# Substitutions in a minibinder against a murein L,D-transpeptidase

The target is a murein L,D-transpeptidase from Verrucomicrobiae: MARNSPTPSATGKKLPVSSRSKAASKRVAPLLKPELEKLGLKIGDPIFIRIFKEESELEVFLQGENDTTYTHFKTYKICKWSGKLGPKLKEGDGQSPEGFYFVTPGRMNPNSRFHLSFDLGYPNAYDEYHGRTGSFLMVHGACVSIGCYAMTDPLIEEIYTLAAAALTNNQKFFRVHSFPFRMTDARMNEEADKKAKWLEFWANLKEGYDYFEMMNQPPNVKLEAGKYVFGNP

The starting binder is: MKLTLNQKERVLFKIMAAVFAKISEEERIEMKKFFFEQELKYSGELTEEEMKEYLKELKEYVEKMIKENGLEDDEKIKELLEELER

Co-folded model of the target and the binder:
Amino acid sequence: MARNSPTPSATGKKLPVSSRSKAASKRVAPLLKPELEKLGLKIGDPIFIRIFKEESELEVFLQGENDTTYTHFKTYKICKWSGKLGPKLKEGDGQSPEGFYFVTPGRMNPNSRFHLSFDLGYPNAYDEYHGRTGSFLMVHGACVSIGCYAMTDPLIEEIYTLAAAALTNNQKFFRVHSFPFRMTDARMNEEADKKAKWLEFWANLKEGYDYFEMMNQPPNVKLEAGKYVFGNP
Amino acid sequence: MKLTLNQKERVLFKIMAAVFAKISEEERIEMKKFFFEQELKYSGELTEEEMKEYLKELKEYVEKMIKENGLEDDEKIKELLEELER
């Protein structure tokens, strides 16, 4: 009946590299390096990503060499995402997903028709437990979406370069946590007052959101009894 | 100035998204399947000849979906089709 979250694959497959991804790296690395150095960070540091649908923002965090916590590097505007607030439930529904995802080297695509992309891995174990369906939910270039998160070509070049470098530098996978909005207490109270359809689901997401806000480390995420459960990584 | 082949691809993506928003869930599933097959067939850097073939396939598919779903008079789709021909 229920499926556990899959452990990230320790496949022997290397991170794919293309002339396109190499060119993108050459274009953006000189721009990224000084910004990163101001924060004590570098290309290749472990990466973590958060997405906020209502704000249309994607946040990149990196973990400095001697740090246990993650530091906010940059917030990128999402050019286009699809549907409304609430989870993706099934293939064809036009919804961009909400939940806790991760990206392995095999999910990176440096040859996409959308320039550069990576697949979030929807459906995760939670989505599957709840009978949710879908495929190819990505973060990518261009500015069109039928469920993915489109960043434009220039912005995906920066994000992809940072993610690929982290994976090359011994990060086995990176986490991408997608939320309907910034999950403040005030905003959750507004949704409770409106008796929002997804309030229980969002309360569960908020536990993971709050973990990162408090710890500055992304939580380990498991599925137990149909709910996301969060713990120390 | 005429659109480059890459610009034509981007306009065709906009048309596909506009059509996707207006068709049934069964047709949306088929459209995503078509799109996935195109990603596999036309992966990476394409020659000019490959790009023209790819764009022709996208355009033919989009026109078929527009006709089958009676979307010829949709204002947004008409605007995008006009943009495609610039």
């Amino acid at each position: 009946m229920a499926r556990n979250s899959p452990t990230p694959s320790a496949t022997g497959k290397k991170l794919p590299v293309s002339s396109r991804s190499k060119a993108a790296s050459k274009r953006v690395a000189p721009l990224l390096k000084p910004e990163l150095e101001k924060l004590g960070l570098k290309i290749g540091d472990p990466i973590f990503i958060r997405i906020f649908k209502e704000e249309s923002e994607l946040e990149v965090f990196l973990q400095g060499e001697n740090d246990t916590t993650y530091t906010h590097f940059k917030t990128y505007k999402i050019c286009k995402w699809s549907g409304k607030l609430g989870p993706k439930l099934k293939e064809g529904d036009g919804q961009s997903p909400e939940g806790f995802y991760f990206v392995t080297p095999g999910r990176m695509n440096p040859n996409s028709r959308f320039h550069l992309s990576f697949d979030l891995g929807y459906p995760n174990a939670y989505d599957e437990y709840h009978g949710r369906t879908g495929s190819f939910l990505m973060v990518h270039g261009a500015c069109v979406s039928i469920g993915c998160y489109a960043m434009t070509d220039p912005l995906i070049e920066e994000i992809y370069t940072l993610a690929a470098a982290a994976l090359t530098n011994n990060q086995k996978f990176f986490r991408v946590h997608s939320f309907p909005f910034r999950m403040t207490d005030a905003r959750m109270n507004e949704e409770a007052d409106k008796k929002a359809k997804w309030l229980e689901f969002w309360a569960n997401l908020k536990e993971g959101y709050d973990y990162f806000e408090m710890m500055n480390q992304p939580p380990n995420v498991k599925l137990e009894a149909g709910k996301y459960v969060f713990g120390n990584p | 100035m005429k659109l480059t082949l890459n610009q034509k691809e981007r306009v065709l993506f906009k048309i596909m998204a506009a059509v996707f928003a207006k068709i049934s869930e069964e047709e949306r599933i088929e459209m995503k399947k078509f799109f996935f097959e195109q990603e596999l067939k036309y992966s990476g850097e394409l020659t000019e000849e490959e790009m023209k073939e790819y764009l022709k396939e996208l355009k033919e598919y989009v026109e078929k979906m527009i006709k089958e779903n009676g979307l010829e008079d949709d204002e947004k789709i008409k605007e995008l089709l006009e943009e495609l021909e610039r």

All structures and binding outcomes here are computed predictions, and none has been measured in an experiment.

## Helix 1 and its neighbours

The binder's Arg10 lies against target Ala142 and pairs with Asp153, its Ala17 grazes target Ser145 and Ile146, and its Glu45 pairs with target Arg20. Does Arg10Asp + Ala17Val + Glu45Ala weaken binding?

Yes, predicted binding falls sharply, and the starting sequence remains the working design. No reliable pose emerges. An aspartate facing target Asp153 may be repelled, though this step cannot isolate that effect.

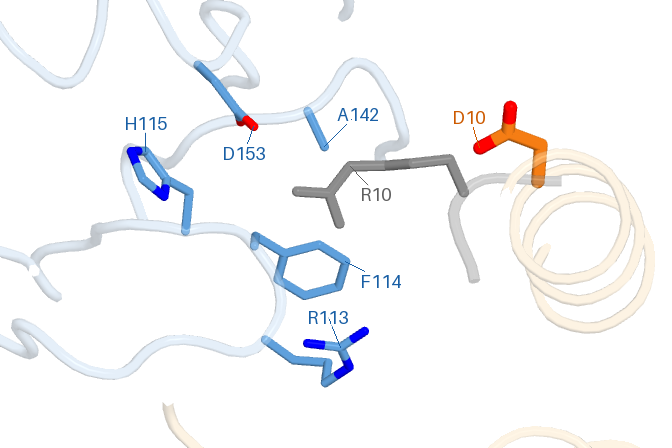
Arg10Asp near target Ala142 and Asp153, with the old side chain gray, the new one orange and target residues blue. Here and below, any dashes link polar atoms that lie close in one sampled model; the text follows the consensus of the predictions, so the two can differ.

Near Ala17, the binder's Phe20 covers target Gly92, Gly94 and Ile146, while its Ile29 touches target Glu91. Does Ala17Arg + Phe20Tyr + Ile29Val make binding tighter or looser?

Much looser, in the prediction, and the binder cannot be placed with confidence. The bulky arginine or the added hydroxyl may crowd a closely fitting surface.

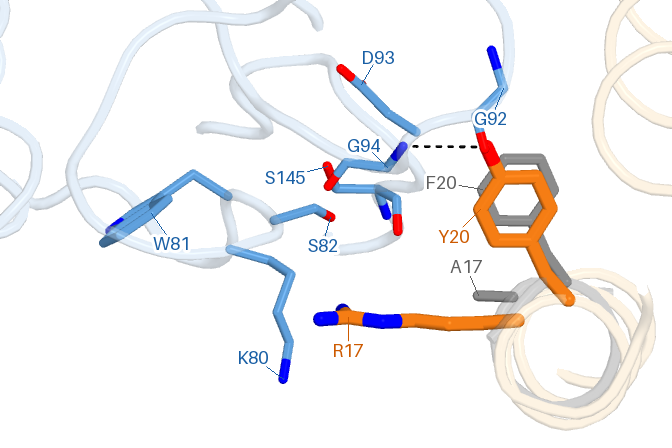
Phe20Tyr and Ala17Arg near target Gly92, Gly94 and Ser145.

## The middle of helix 2

The binder's Lys32 forms a salt bridge with target Glu91, hydrogen-bonds to the Ser135 backbone and rests on Ile146. Is binding stronger or weaker with Lys32Gln?

Far stronger, as modelled, and this becomes the working design. Gln32 keeps only the contact with target Ile146, so the contacts do not explain the gain. Perhaps a neutral amide is easier to bury here than a charge.

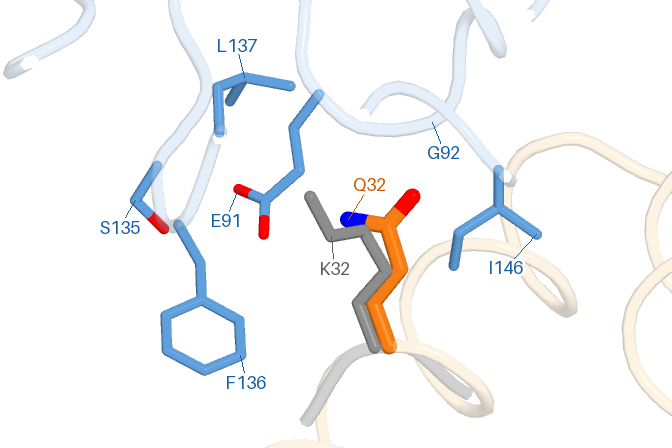
Lys32Gln near target Glu91, Ser135 and Ile146.

The binder's Ala21 has no steady partner, while its Phe35 and Phe36 meet target Phe114 and Phe136, respectively. Would Ala21Glu + Phe35Met + Phe36Lys make the complex more or less stable?

More stable, by prediction, and all three are carried forward. Glu21 stays free, Met35 only brushes target Phe114, and Lys36 still lies on target Phe136. Neither binder ring seems essential, although the source of the gain is unclear.

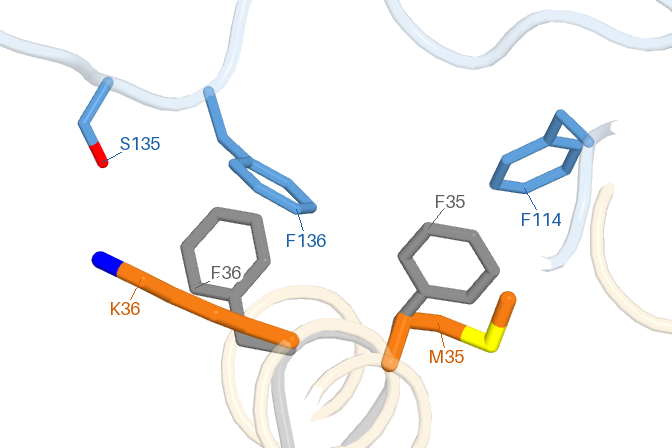
Phe36Lys and Phe35Met near target Phe114 and Phe136.

## The binder's loop and the face of helix 1

The binder's Glu9 pairs with target Arg113, which its Leu46 also touches, and its Gly44 backbone hydrogen-bonds to target Asn111 and Arg113. Does Glu9Asn + Gly44Asn + Leu46Glu weaken binding?

Yes, it is predicted to. Asn9 bonds to the target's Arg113 backbone, Asn44 grazes target Asn111, and Glu46 pairs with target Arg20 and Arg113. These and other new contacts apparently fail to offset the losses, which include the salt bridge of binder Glu45.

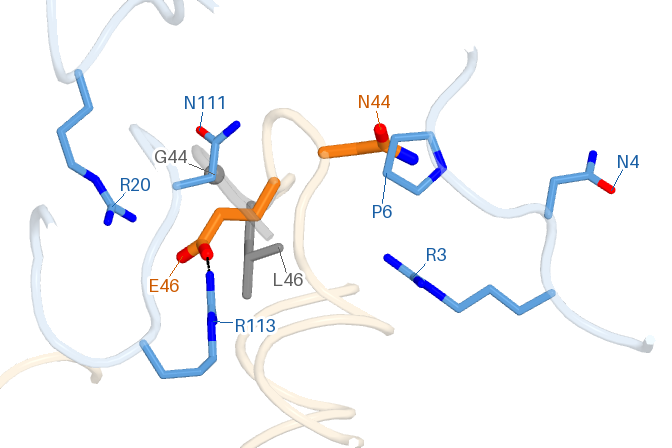
Gly44Asn and Leu46Glu near target Arg20, Asn111 and Arg113, with the earlier binder overlaid on the variant's pose.

The binder's Phe13 sits against target Arg113, Phe114 and Val144, its Phe20 against target Gly94 and Ile146, and its Glu25 pairs with target Lys90. Would Phe13Tyr + Phe20Lys + Glu25Asp tighten or loosen binding?

Computed binding loosens greatly, leaving no trustworthy pose. Adding polarity at two hydrophobic contacts is a plausible cause.

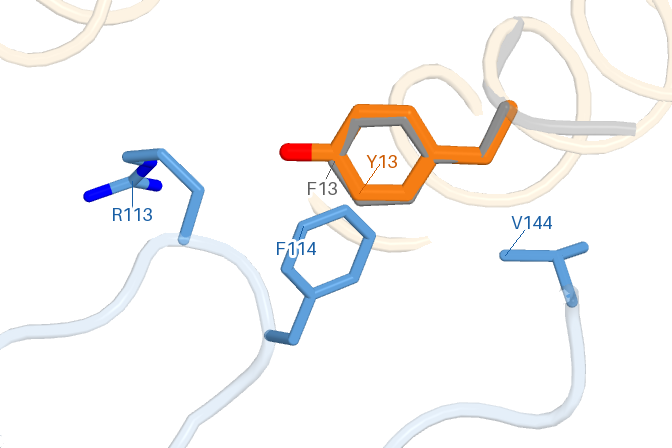
Phe13Tyr, overlaid on the earlier pose, near target Arg113, Phe114 and Val144.

Unlike Phe13, the binder's Asn6 and Met31 have no steady target contact. Which describes binding with Asn6Glu + Phe13Leu + Met31Ile, stronger or weaker?

Neither: predicted binding is about equal, so the working design stands. Leu13 keeps target Phe114 and Val144 but loses Arg113, Ile31 skims target Ile146, and Glu6 stays free. Hydrophobic packing at position 13 apparently need not be aromatic.

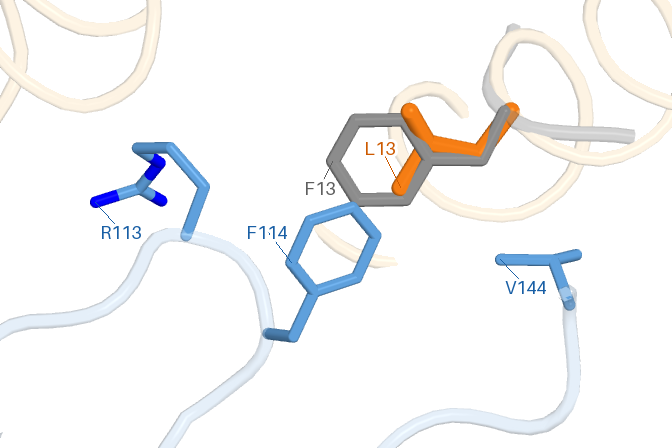
Phe13Leu near target Arg113, Phe114 and Val144.

The binder's Arg10 still touches target Ala142 and pairs with Asp153. With Arg10Thr alone, is the complex more or less stable?

Less stable, as modelled. Thr10 makes no lasting contact, and binder Phe13 and Glu39 stop packing against target Arg113. Threonine probably lacks the reach and charge this position needs.

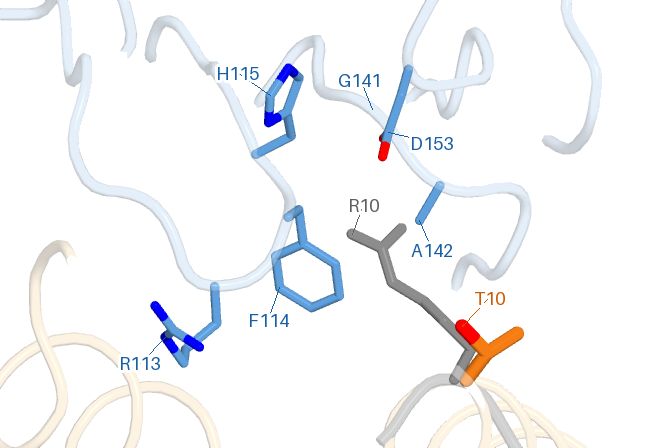
Arg10Thr near target Ala142 and Asp153.

## The ends of helix 2

The binder's Glu39 packs against target Ser112 and Arg113, hydrogen-bonding to the serine and the arginine's backbone. Its Tyr42 backbone also bonds to that arginine, and its Ile29 touches target Glu91. Does Ile29Val + Glu39Arg + Tyr42Phe weaken binding?

Yes, predicted binding drops. The binder docks differently, with Arg39 bonding to target Tyr211 and Gln217, while Val29 and Phe42 lack steady partners. The charge reversal likely disrupts the original polar contacts.

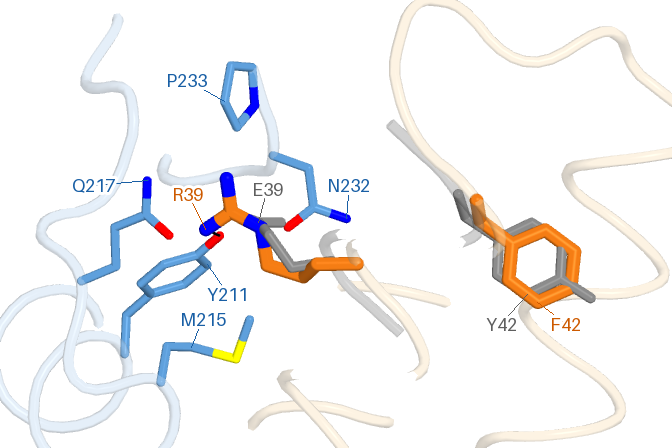
Glu39Arg and Tyr42Phe with target Tyr211, Met215 and Gln217, the earlier binder overlaid on the variant's pose.

Does Glu39Gln alone, at the binder's contact with target Ser112 and Arg113, give tighter or looser binding?

Far looser, by prediction. The pose again differs, and Gln39 bonds to target Gln217 and Asn232. Since glutamine is nearly the same size as glutamate, the carboxylate itself seems to matter.

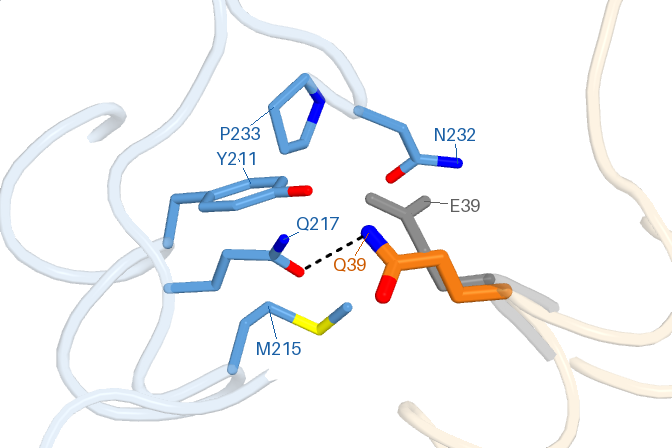
Glu39Gln near target Met215, Gln217 and Asn232, with the earlier binder overlaid on the variant's pose.

The binder's Arg28 lies on target Gly92 and hydrogen-bonds to its backbone. Is binding stronger or weaker with Arg28Thr?

Much weaker, as computed. Thr28 has no steady contact, the pose shifts, and binder Arg10, Phe13 and Lys14 each lose a packing contact. A long side chain reaching target Gly92 may help keep the helices seated.

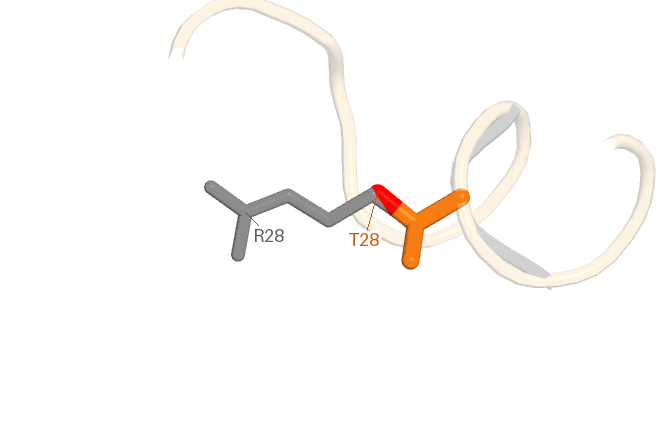
Arg28Thr, with the earlier binder overlaid on the variant's pose and no target residue within drawing range.

## Around target Arg113

The binder's Lys14 touches target Val144, its Glu39 holds target Ser112 and Arg113, and its Glu45 pairs with target Arg20. Would Lys14Tyr + Glu39Phe + Glu45Tyr leave the complex more or less stable?

Less stable, in the prediction. Tyr14 adds a bond to the target's Cys143 backbone, Phe39 rests on target Arg113 and Phe114, and Tyr45 is unpartnered. The new packing probably cannot replace the glutamates' polar contacts.

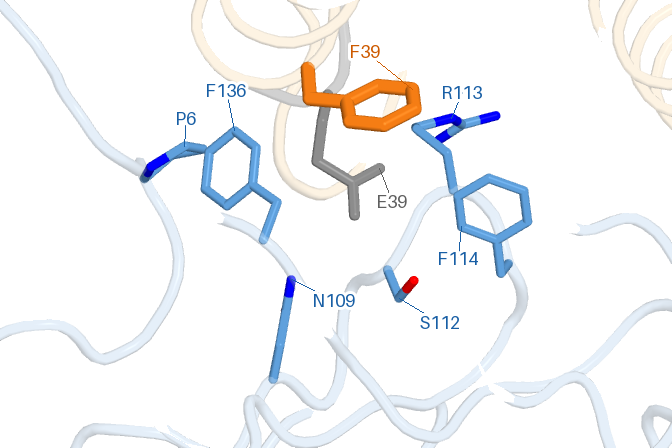
Glu39Phe near target Ser112, Arg113 and Phe114.

The binder's Lys33 has no steady partner, its Gly44 backbone bonds to target Asn111 and Arg113, and its Tyr54 leans on that arginine. Does Lys33Arg + Gly44Ala + Tyr54His weaken binding?

No, predicted binding strengthens, and all three join the working design. Arg33 forms a salt bridge with target Glu91, while Ala44 and His54 make only glancing contact. Binder Gln32 gains a hydrogen bond to the target's Ile146 backbone, and binder Ser43 one to target Asn109. Together these may outweigh the bonds lost at binder positions 28, 44 and 45.

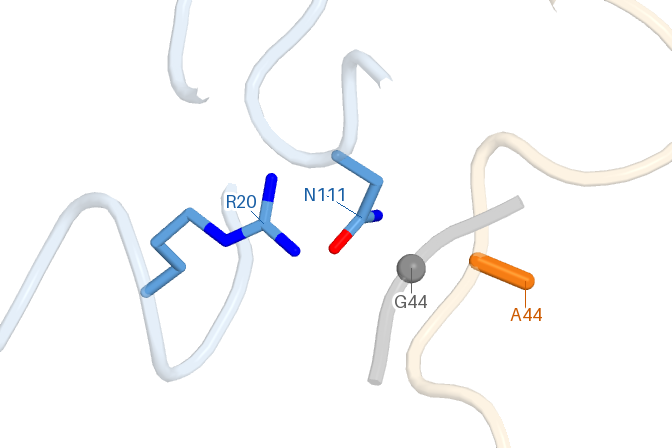
Gly44Ala near target Arg20 and Asn111.

The binder's Glu9 pairs with target Arg113, its Phe13 meets target Arg113, Phe114 and Val144, and its Arg28 touches target Gly92. Is binding tighter or looser with Glu9Ile + Phe13His + Arg28Glu?

Far looser, as modelled, with no dependable pose. Removing one charge, reversing another and making a hydrophobic contact polar could each contribute.

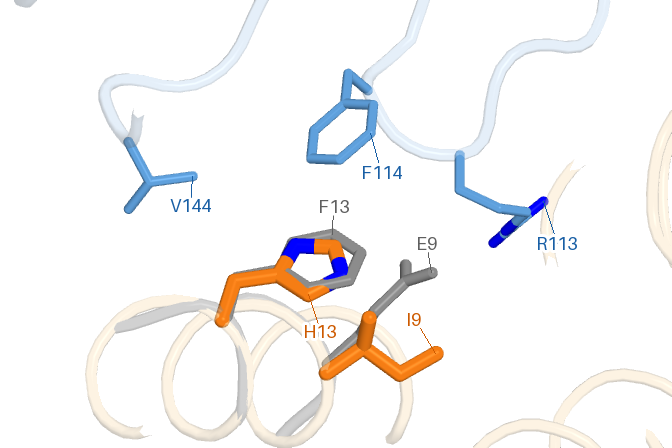
Phe13His and Glu9Ile, overlaid on the earlier pose, near target Arg113, Phe114 and Val144.

## Polar contacts along helix 2 and the loop

The binder's Glu39 now bonds to target Asn109, Ser112 and the Arg113 backbone. Its Phe13 packs as before, and its Ala44 brushes target Asn111 and Arg113. Does Phe13Ile + Glu39Thr + Ala44His give stronger or weaker binding?

Much weaker, by prediction. Ile13 keeps target Phe114 and Val144, His44 remains peripheral, and Thr39 touches only target Phe136. The missing hydrogen bonds at position 39 are a likely cause.

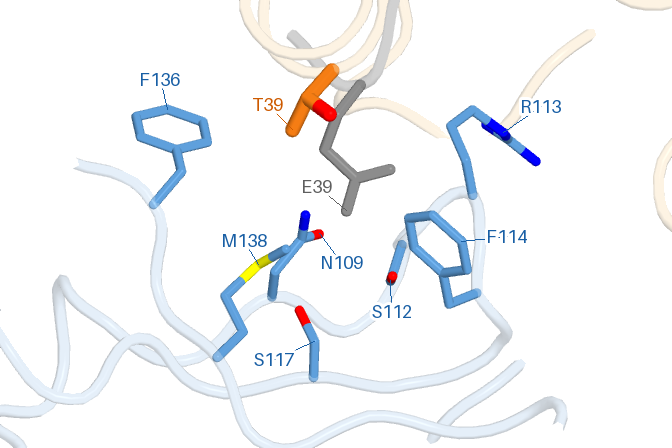
Glu39Thr near target Asn109, Ser112 and Phe136.

If Glu39Gln alone alters the residue making those three bonds in this working design, is the complex more or less stable?

Far less stable, as computed. Gln39 merely rests on target Arg113, and binder Gln32 and Lys36 lose hydrogen bonds too. An amide, which is uncharged and swaps an acceptor for a donor, apparently cannot sustain this network.

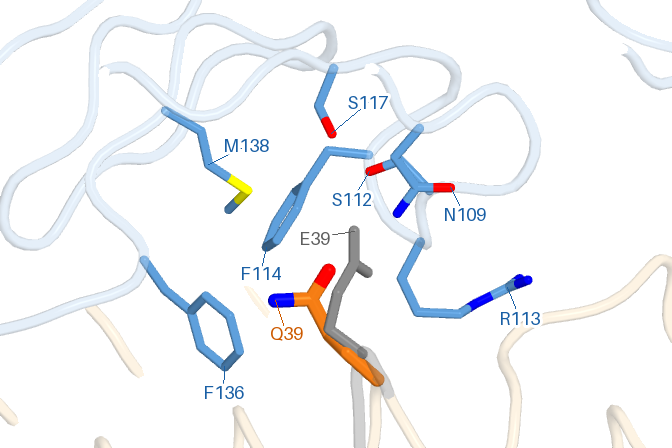
Glu39Gln near target Asn109, Ser112 and Arg113.

The binder's Arg28 touches target Gly92, its Gln32 bonds to the backbones of target Gly92 and Ile146, and its Ala44 skims target Asn111 and Arg113. Does Arg28Lys + Gln32Met + Ala44Gln weaken binding?

Yes, it is expected to. Lys28 still meets target Gly92, Met32 lies on target Ile146, and Gln44 grazes target Asn111. Methionine cannot reproduce the glutamine's hydrogen bonds, which may explain the decline.

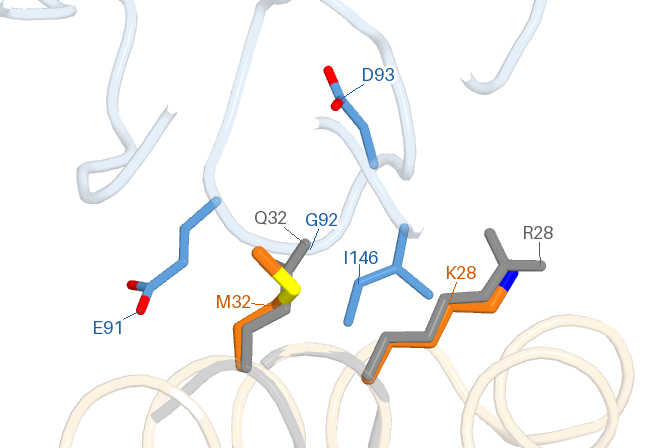
Gln32Met and Arg28Lys near target Gly92 and Ile146.

The binder's Ile29 touches target Glu91, its Glu39 bonds to target Asn109, Ser112 and Arg113, and its Ala44 hardly reaches the target. Would Ile29Leu + Glu39Leu + Ala44Leu tighten or loosen binding?

Predicted binding loosens greatly. In a different pose, Leu39 meets target Met215 and Asn232, while the other two leucines find no steady partner. Losing the carboxylate is again the likeliest reason.

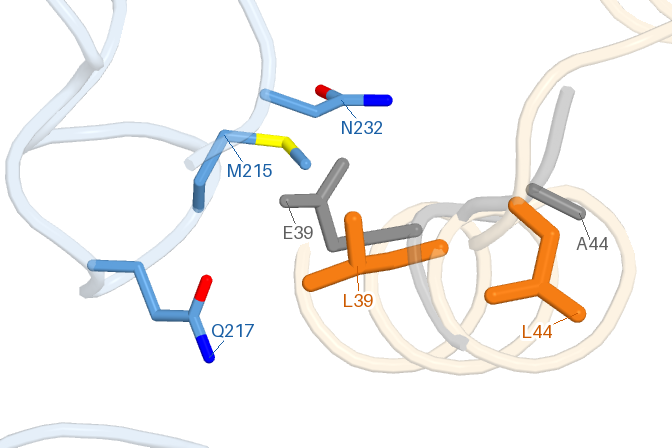
Glu39Leu and Ala44Leu with target Met215, Gln217 and Asn232, the earlier binder overlaid on the variant's pose.

## The whole interface

The best design carries Ala21Glu + Lys32Gln + Lys33Arg + Phe35Met + Phe36Lys + Gly44Ala + Tyr54His. It has a confidently modelled interface and is predicted to bind far better than the start: MKLTLNQKERVLFKIMAAVFEKISEEERIEMQRFMKEQELKYSAELTEEEMKEHLKELKEYVEKMIKENGLEDDEKIKELLEELER

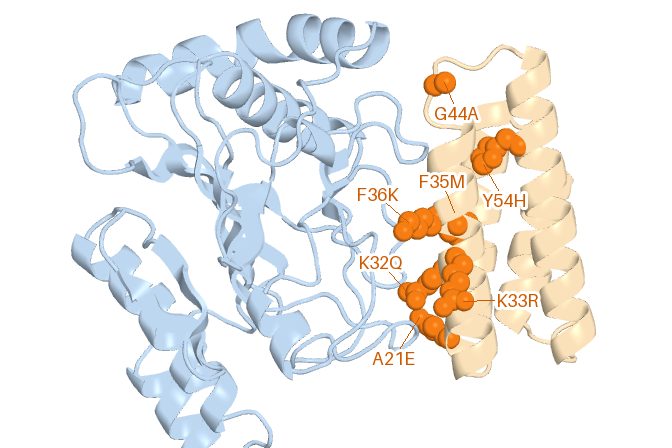
The final complex, with the target pale blue, the binder pale orange and side chains that differ from the start as orange spheres.

The predictions most clearly favor glutamate at binder position 39, facing target Asn109, Ser112 and Arg113. Single substitutions also support glutamine over lysine at 32, beside target Ile146, and arginine over threonine at 10 and 28, reaching target Asp153 and Gly92.

Combined steps suggest, less firmly, phenylalanine or leucine at 13 against target Phe114 and Val144, phenylalanine at 20 against target Gly94 and Ile146, glutamate at 9 opposite target Arg113, and arginine at 33 opposite target Glu91. Binder positions 35 and 36 need not be aromatic.

The predictions argue against replacing the binder's Glu39, even with glutamine, against shortening its Arg10 or Arg28, and, more tentatively, against adding polarity at positions 13 and 20.